User: The target is a 4-vinyl reductase 4VR domain-containing protein.

Target sequence: MAKHAPQLPIEVDSETGVWTTDALPMLYVPRHFFVNNHMGIEEVLGADAYAEILYKAGYKSAWHWCEKEAECHGLEGVAVFEHYMKRLSQRGWGLFEIERINLEEGTAEVRLRHSAFVYVYGKVNRKVDYMFTGWFAGAMDQILAARGSSLRTVAEQVYSGAEDGHEDGLFVVKPL

Starting nanobody, numbered sequentially along its chain: EVQLVESGGGLVQAGGSLRLSCVASGIMSDYNGMAWYRQPPGNERDWVATIYMTLKVYADSVKGRFTVSRDNAKNTLYLQMNSLEPEDTATYYCWDVKRKIWGQGTLVTVSS

Structure prediction before any mutation:
Amino acid sequence: MAKHAPQLPIEVDSETGVWTTDALPMLYVPRHFFVNNHMGIEEVLGADAYAEILYKAGYKSAWHWCEKEAECHGLEGVAVFEHYMKRLSQRGWGLFEIERINLEEGTAEVRLRHSAFVYVYGKVNRKVDYMFTGWFAGAMDQILAARGSSLRTVAEQVYSGAEDGHEDGLFVVKPL
Amino acid sequence: EVQLVESGGGLVQAGGSLRLSCVASGIMSDYNGMAWYRQPPGNERDWVATIYMTLKVYADSVKGRFTVSRDNAKNTLYLQMNSLEPEDTATYYCWDVKRKIWGQGTLVTVSS
Repeated sequence: MAKHAPQLPIEVDSETGVWTTDALPMLYVPRHFFVNNHMGIEEVLGADAYAEILYKAGYKSAWHWCEKEAECHGLEGVAVFEHYMKRLSQRGWGLFEIERINLEEGTAEVRLRHSAFVYVYGKVNRKVDYMFTGWFAGAMDQILAARGSSLRTVAEQVYSGAEDGHEDGLFVVKPL
Repeated sequence: EVQLVESGGGLVQAGGSLRLSCVASGIMSDYNGMAWYRQPPGNERDWVATIYMTLKVYADSVKGRFTVSRDNAKNTLYLQMNSLEPEDTATYYCWDVKRKIWGQGTLVTVSS
């Protein structure tokens, strides 16, 4: 049974009360707080429209995060993707495990266990954690760009742990 | 009970334009999302566009060519379709996001 210990360095500015990790301002919030906001927006837009918005925003954010972290820590290639999955898991989104990754092909498979969204939604027999999908493509594309590759990718959620017959989620990254 | 009725479909040449309408029999509100979906022959329904208040979101395949809008005073949702391509051929449905009600559909055929 694999576990990730919380190893986030948290600093608090005594003057402002701002929390930081790796020089990034942070919030510490319960799963229900974040997911309830997600549910409220999904209710008014529908899952398809919200998924489109979240994919684009997540792609951009993941790219910039990976770029910064790679520079700050001297990481390149697969190590950047591994670092991202580790930090996402340490932040409590769920347990992200790389099943496969191939930078030359622009492919990856990521398994998500104990998803924060599945925890709150329960078994609703549909995808509920699609927010993460664009993050994987953004991370992959940043790594590819840093290697001088013009290859770009798209990510898809194959299934969610909220769907009947699945305990965890699976995401794939593949070339455009 | 609220019903949705689409109209404005028809046959058009590639590169042409159509404007679809969806009239609701109940009150249409900015605080209720409305969407367009389409079902190509022999395929599943695909999302096209959603409108909520002034926010408009589009599938990548139609972005820049289609515009969703609505007139709440007339209880009507619109889809302006420009630069039509043969792959836009489908039955177009409006969808009330909150009420979870489909319209009956209007067929759009784009000839090459």

All structures and binding outcomes here are computed predictions, not laboratory measurements.

The binder's Thr50 rests against target Leu45 and Ala49, its Val57 against Ala49, Glu52 and Ile53, and its Val97 against Leu45. Does combining Thr50Pro and Val57Phe in CDR2 with Val97Trp in CDR3 hurt predicted binding?

Advisor: Yes, predicted binding suffers badly, and no reliable bound arrangement emerges. The proline may distort the backbone, or the large rings may crowd the target helices, but their effects cannot be separated.

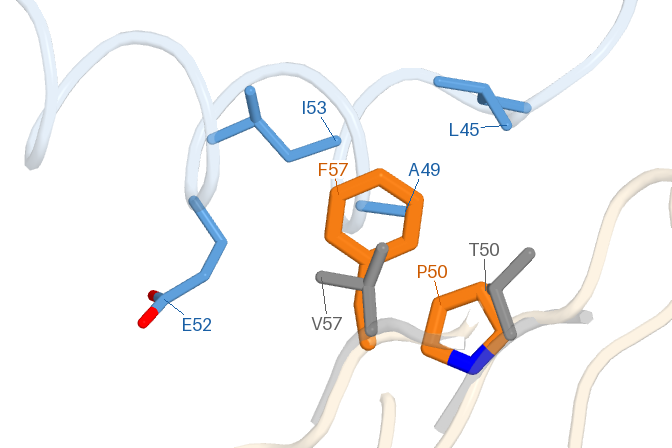
Val57Phe and Thr50Pro overlaid on the earlier pose near target Leu45, Ala49, Glu52 and Ile53, with old side chains gray, new ones orange and target residues blue. In every panel, a dashed line is a polar contact in that particular model; the text counts only contacts that most of the models share.

User: Binder Tyr52, in CDR2, lies against target Val44 and Leu45. True or false: the Tyr52Gly variant is predicted to bind less tightly than the starting design.

Advisor: True, it is predicted to bind less tightly. Its placement becomes uncertain, probably because glycine leaves nothing to cover those two hydrophobic side chains.

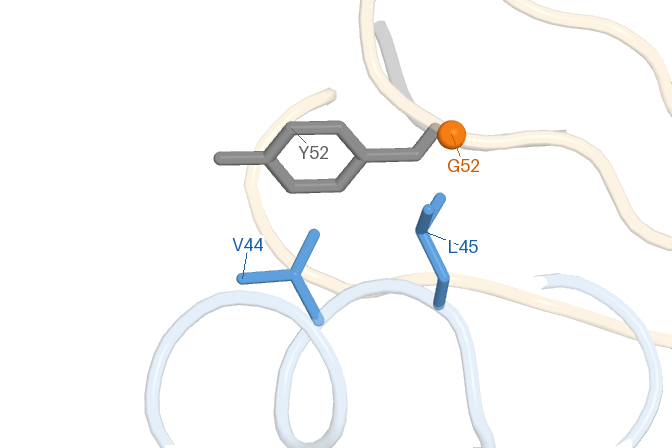
Tyr52Gly beside target Val44 and Leu45.

User: Binder Gly33, in CDR1, grazes target Val44, while Tyr52 covers Val44 and Leu45, and Val57 meets Ala49, Glu52 and Ile53. Is predicted binding lower or higher after Gly33Phe, Tyr52Ala and Val57Tyr?

Advisor: Much lower, with no dependable modelled interface. Removing one ring and adding two elsewhere may spoil the fit, though no single mutation can be blamed.

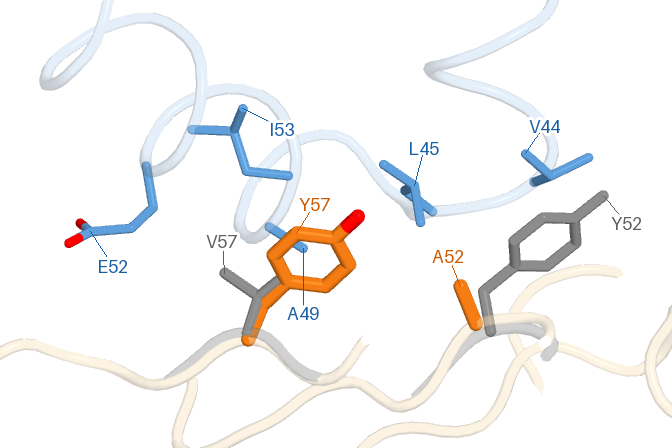
Val57Tyr and Tyr52Ala overlaid on the earlier pose near target Val44, Leu45, Ala49, Glu52 and Ile53.

User: Since binder Gly33 only brushes target Val44, I'm curious whether Gly33Thr leaves the target bound more firmly in the prediction.

Advisor: No, predicted binding is about as firm, so the starting design stays. Thr33 hydrogen-bonds to the backbone of target Val44 and nestles against Val44 and Leu45, yet these added contacts bring no evident gain.

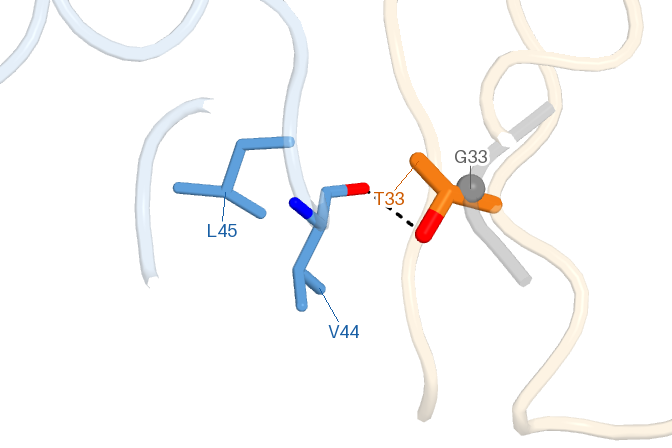
Gly33Thr beside target Val44 and Leu45.

User: Binder Gly33 skims target Val44, Val57 contacts Ala49, Glu52 and Ile53, and its CDR2 neighbor Tyr58 just reaches Glu52. Gly33Lys, Val57Pro and Tyr58Lys together: keep or toss?

Advisor: Toss; predicted binding worsens sharply, and the binder has no clear placement. Proline could disrupt the CDR2 backbone, but either lysine might also contribute.

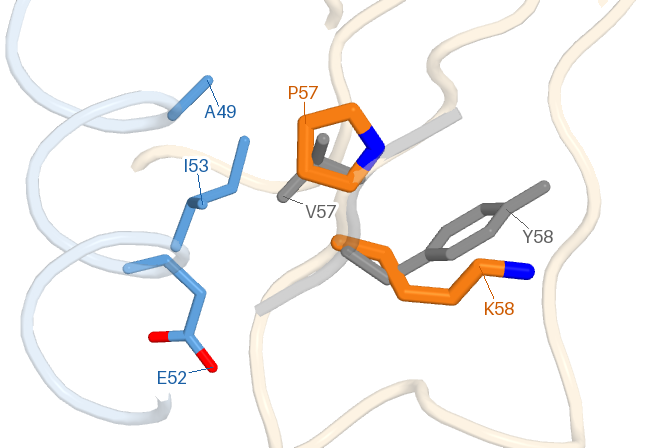
Val57Pro and Tyr58Lys overlaid on the earlier pose near target Ala49, Glu52 and Ile53.

User: Between them, binder Thr50, Tyr52 and Val57 cover target Val44, Leu45, Ala49, Glu52 and Ile53. Does combining Thr50Ile, Tyr52Glu and Val57Phe hurt?

Advisor: Yes, binding is predicted to be far weaker, with no trustworthy contacts. A charge beside hydrophobic Val44 and Leu45 is one plausible cause, and added bulk at the other two positions is another.

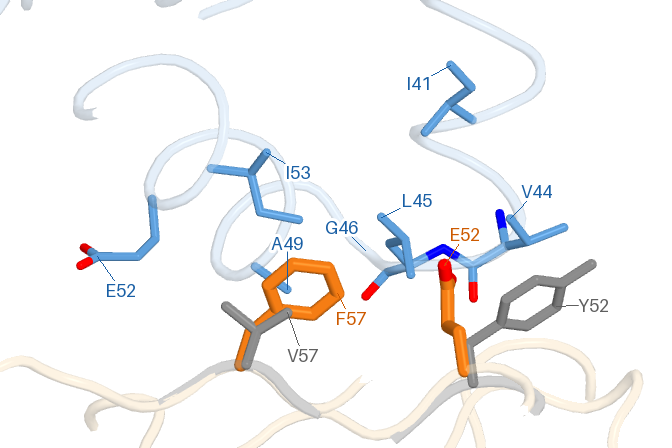
Val57Phe and Tyr52Glu overlaid on the earlier pose near target Val44, Leu45, Ala49, Glu52 and Ile53.

User: Back to binder Gly33 and its faint contact with target Val44. True or false: Gly33Pro weakens predicted binding.

Advisor: True, and by a wide margin in the prediction. No convincing complex forms. Proline restricts the backbone and removes its amide hydrogen, which this end of CDR1 may not tolerate.

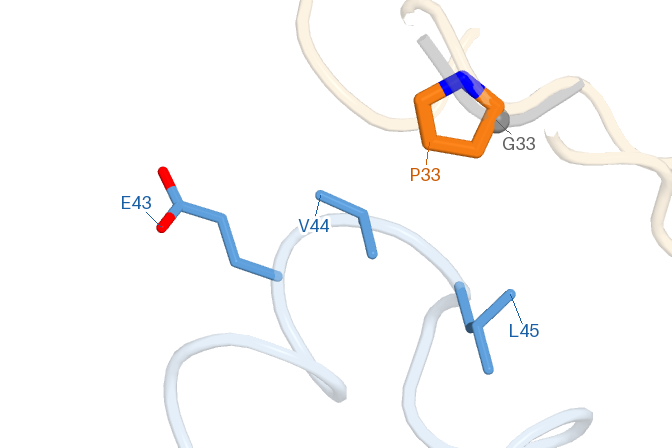
Gly33Pro overlaid on the earlier pose near target Glu43, Val44 and Leu45.

User: Is binding lower or higher after Tyr52Arg replaces the binder's ring over target Val44 and Leu45?

Advisor: It is expected to be much lower, and the bound position is unclear. Although the target has acidic residues nearby, this particular spot is hydrophobic and probably suits a charged group poorly.

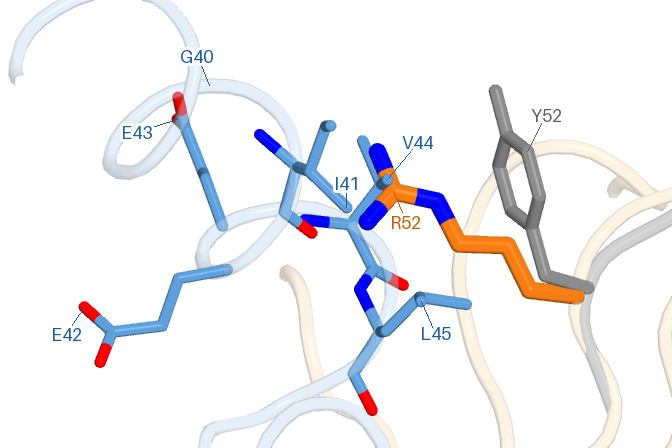
Tyr52Arg overlaid on the earlier pose near target Glu42, Glu43, Val44 and Leu45.

User: Tyr52Phe removes only the hydroxyl from that same ring on target Val44 and Leu45. I wonder whether the target is held more firmly.

Advisor: Yes, more firmly by prediction, making this the best design so far. Binder Phe52 still lies against Val44 and Leu45. It likely preserves the packing while avoiding the cost of partly burying a polar group.

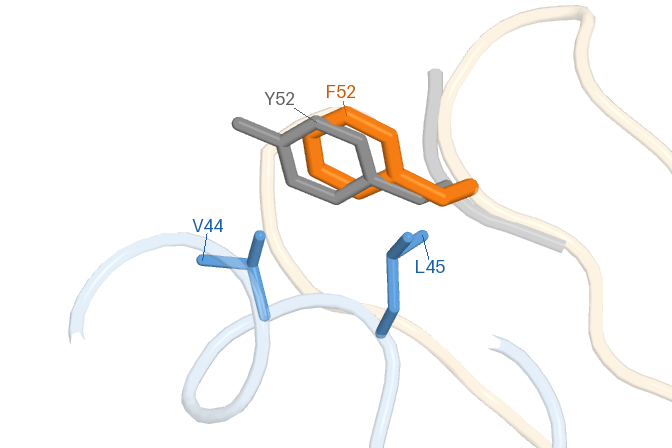
Tyr52Phe beside target Val44 and Leu45.

User: With Phe52 carried forward, binder Lys56 in CDR2 has no consistent contact with the target. Lys56Thr: keep or toss?

Advisor: Either; predicted binding is essentially unaffected, so the lysine stays. Thr56 also makes no lasting contact. A salt bridge between binder Asp60 and the target's own Lys56 disappears, suggesting that this pairing contributes little.

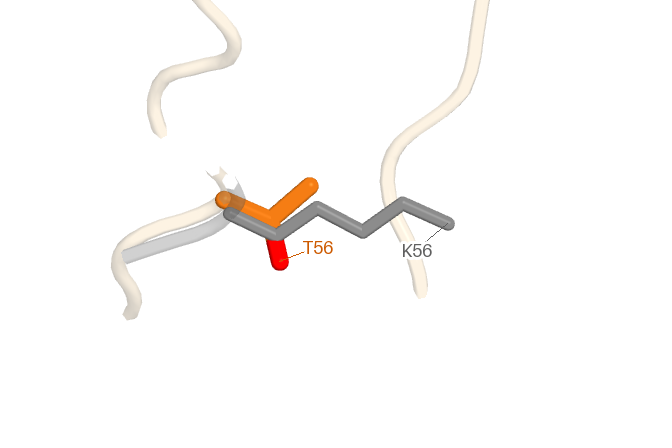
Lys56Thr, with no target residue close enough to draw.

User: Binder Val57 sits against target Ala49, Glu52 and Ile53. Does Val57Trp hurt binding?

Advisor: Yes, predicted binding falls far below that of the best design so far, and the docking becomes unreliable. Valine already lies close against this helix, so tryptophan probably has too little room.

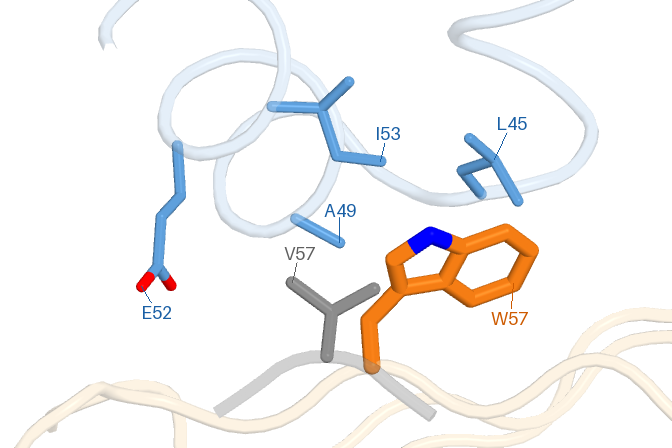
Val57Trp beside target Leu45, Ala49, Glu52 and Ile53.

User: Binder Tyr31 in CDR1 grazes target Val44, Leu55 in CDR2 brushes Leu45 and Ile53, and Val57 meets Ala49, Glu52 and Ile53. True or false: combining Tyr31Phe, Leu55Tyr and Val57Ile loosens predicted binding.

Advisor: True, modelled binding is weaker, and the new contacts are uncertain. Even isoleucine's extra carbon may be unwelcome at position 57, but either aromatic substitution could equally be responsible.

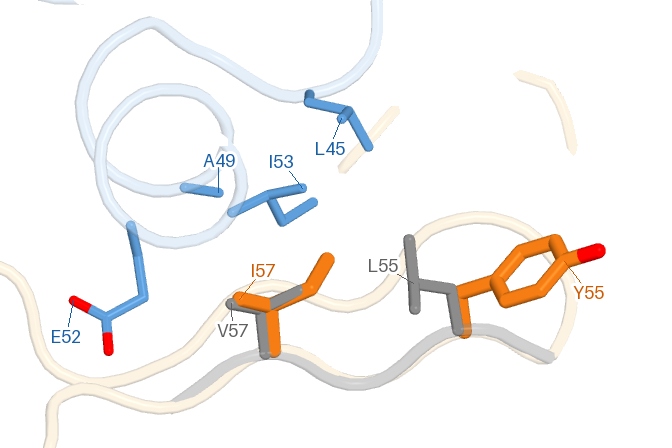
Val57Ile and Leu55Tyr beside target Leu45, Ala49, Glu52 and Ile53.

User: Binder Lys98, in CDR3, only just reaches target Glu43. Is predicted binding lower or higher after Lys98Leu?

Advisor: Far lower, with no well-defined complex predicted. So slight a contact does not explain the loss. The lysine may offer longer-range attraction to the acidic target surface, or help CDR3 hold its shape.

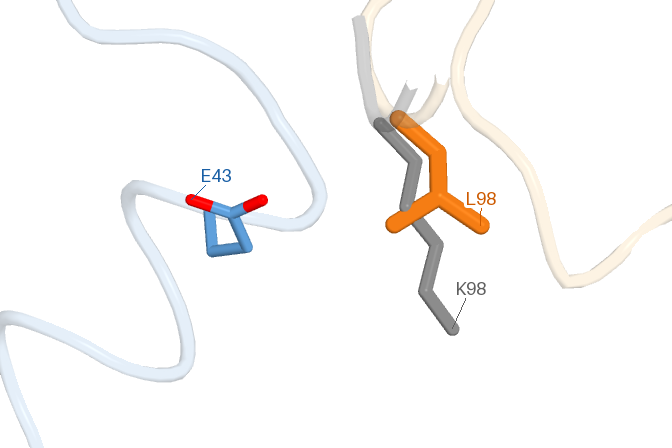
Lys98Leu beside target Glu43.

User: In the best design so far, binder Gly33 and target Val44 share a backbone-to-backbone hydrogen bond. I'm curious whether Gly33Ala gives a firmer hold.

Advisor: Yes, the computed hold is firmer, and Ala33 is carried forward with Phe52. It lightly touches target Val44 and Leu45, and the hydrogen bond is no longer seen. The contacts alone do not explain the gain; a methyl group may steady the backbone while taking little space.

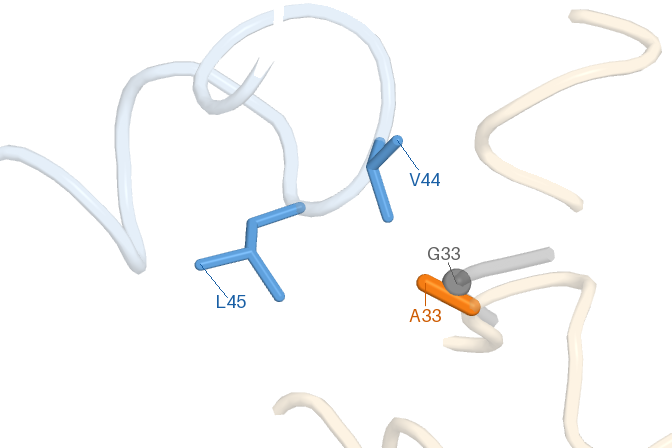
Gly33Ala beside target Val44 and Leu45.

User: In this design, binder Met28 and Tyr31 in CDR1 and Thr54 in CDR2 make no persistent target contact. Met28Ile, Tyr31Arg and Thr54Asp together: keep or toss?

Advisor: Keep; predicted binding improves, and all three join the best design so far. None of the new residues steadily touches the target, so contacts offer no explanation. Loop shape or electrostatics may be involved, and no one mutation can take the credit.

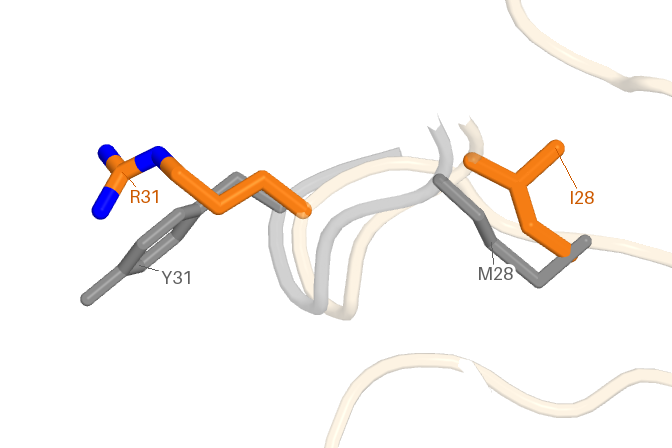
Met28Ile and Tyr31Arg, with no target residue close enough to draw.

User: Binder Phe52 covers target Val44 and Leu45. Does Phe52Asn hurt binding?

Advisor: Yes, predicted binding drops steeply. Asn52 still meets Leu45 but loses Val44, suggesting that a small polar amide cannot replace the ring's broad hydrophobic face.

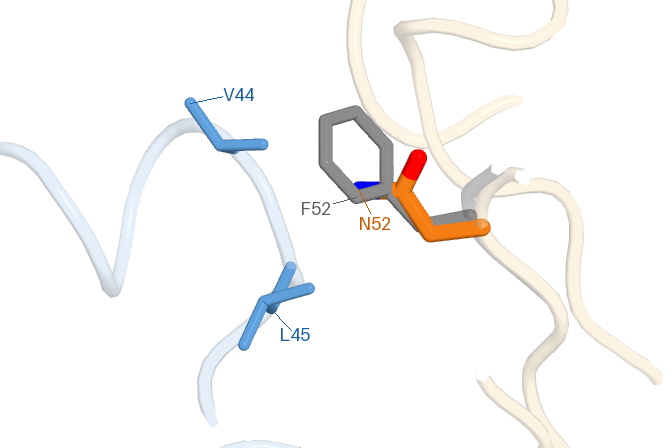
Phe52Asn beside target Val44 and Leu45.

User: Binder Val57 contacts target Glu52 as well as Ala49 and Ile53. True or false: the Val57Arg variant binds less tightly than the best design so far.

Advisor: True, it is predicted to bind far less tightly, with no credible placement. Arginine could in principle pair with Glu52, but a long, charged side chain probably fits poorly against Ala49 and Ile53.

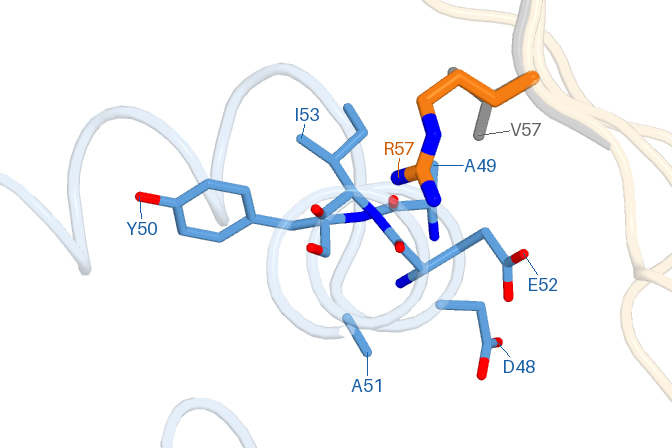
Val57Arg overlaid on the earlier pose near target Asp48, Ala49, Glu52 and Ile53.

User: Binder Ala33 brushes target Val44 and Leu45, Phe52 rests on both, and Val57 meets Ala49, Glu52 and Ile53. Is predicted binding lower or higher after Ala33Leu, Phe52Trp and Val57Arg?

Advisor: Much lower, and the interface cannot be modelled reliably. Val57Arg causes a large predicted loss alone, so this variant says little about leucine at 33 or tryptophan at 52.

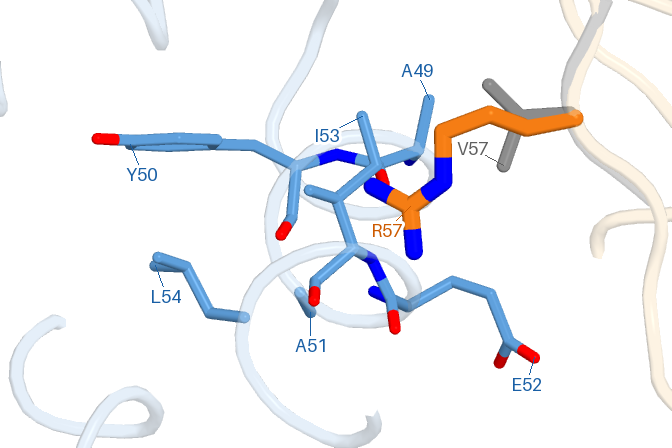
Val57Arg overlaid on the earlier pose near target Ala49, Glu52 and Ile53.

User: Which design is best overall, and what does this target want from a binder?

Advisor: The best carries Met28Ile, Tyr31Arg, Gly33Ala, Tyr52Phe and Thr54Asp. It is predicted to bind far better than the starting design, with a confidently modelled interface.

Its sequence: EVQLVESGGGLVQAGGSLRLSCVASGIISDRNAMAWYRQPPGNERDWVATIFMDLKVYADSVKGRFTVSRDNAKNTLYLQMNSLEPEDTATYYCWDVKRKIWGQGTLVTVSS

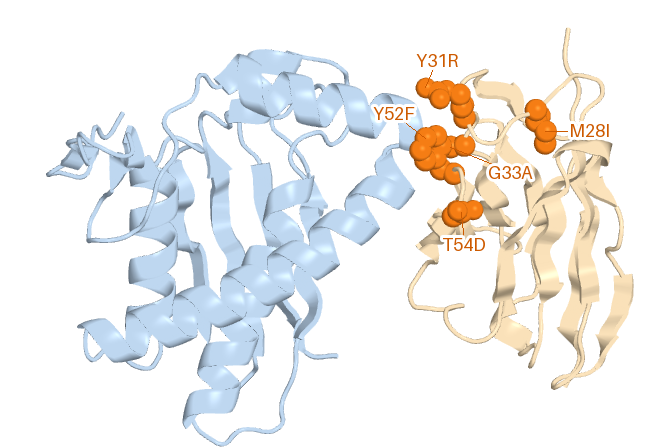
The whole final complex, with the target pale blue, the binder pale orange and side chains that differ from the start as orange spheres.

The predictions favor a close, largely hydrophobic fit against the target's helical surface from Val44 to Ile53. In the binder's framework, Tyr37 hydrogen-bonds to target Asp48, and Trp47 lies across Asp48, Ala49 and Glu52. Binder Thr50 meets target Ala49, and binder Val97 meets Leu45. None of these four is mutated alone, so their ideal side chains remain open. Binder Asp60 and Lys63 sit near like charges, target Glu52 and Lys56 respectively, at an untested cost.

The clearest predicted preferences in the binder are phenylalanine at 52 to cover target Val44 and Leu45, a small alanine beside it at 33, and a compact valine at 57 against target Ala49, Glu52 and Ile53. Lysine is favored over leucine at 98, despite its marginal contact. The predictions argue against proline at 33, against trading the ring at 52 for a tiny, polar or charged residue, and against bulky or long side chains at 57.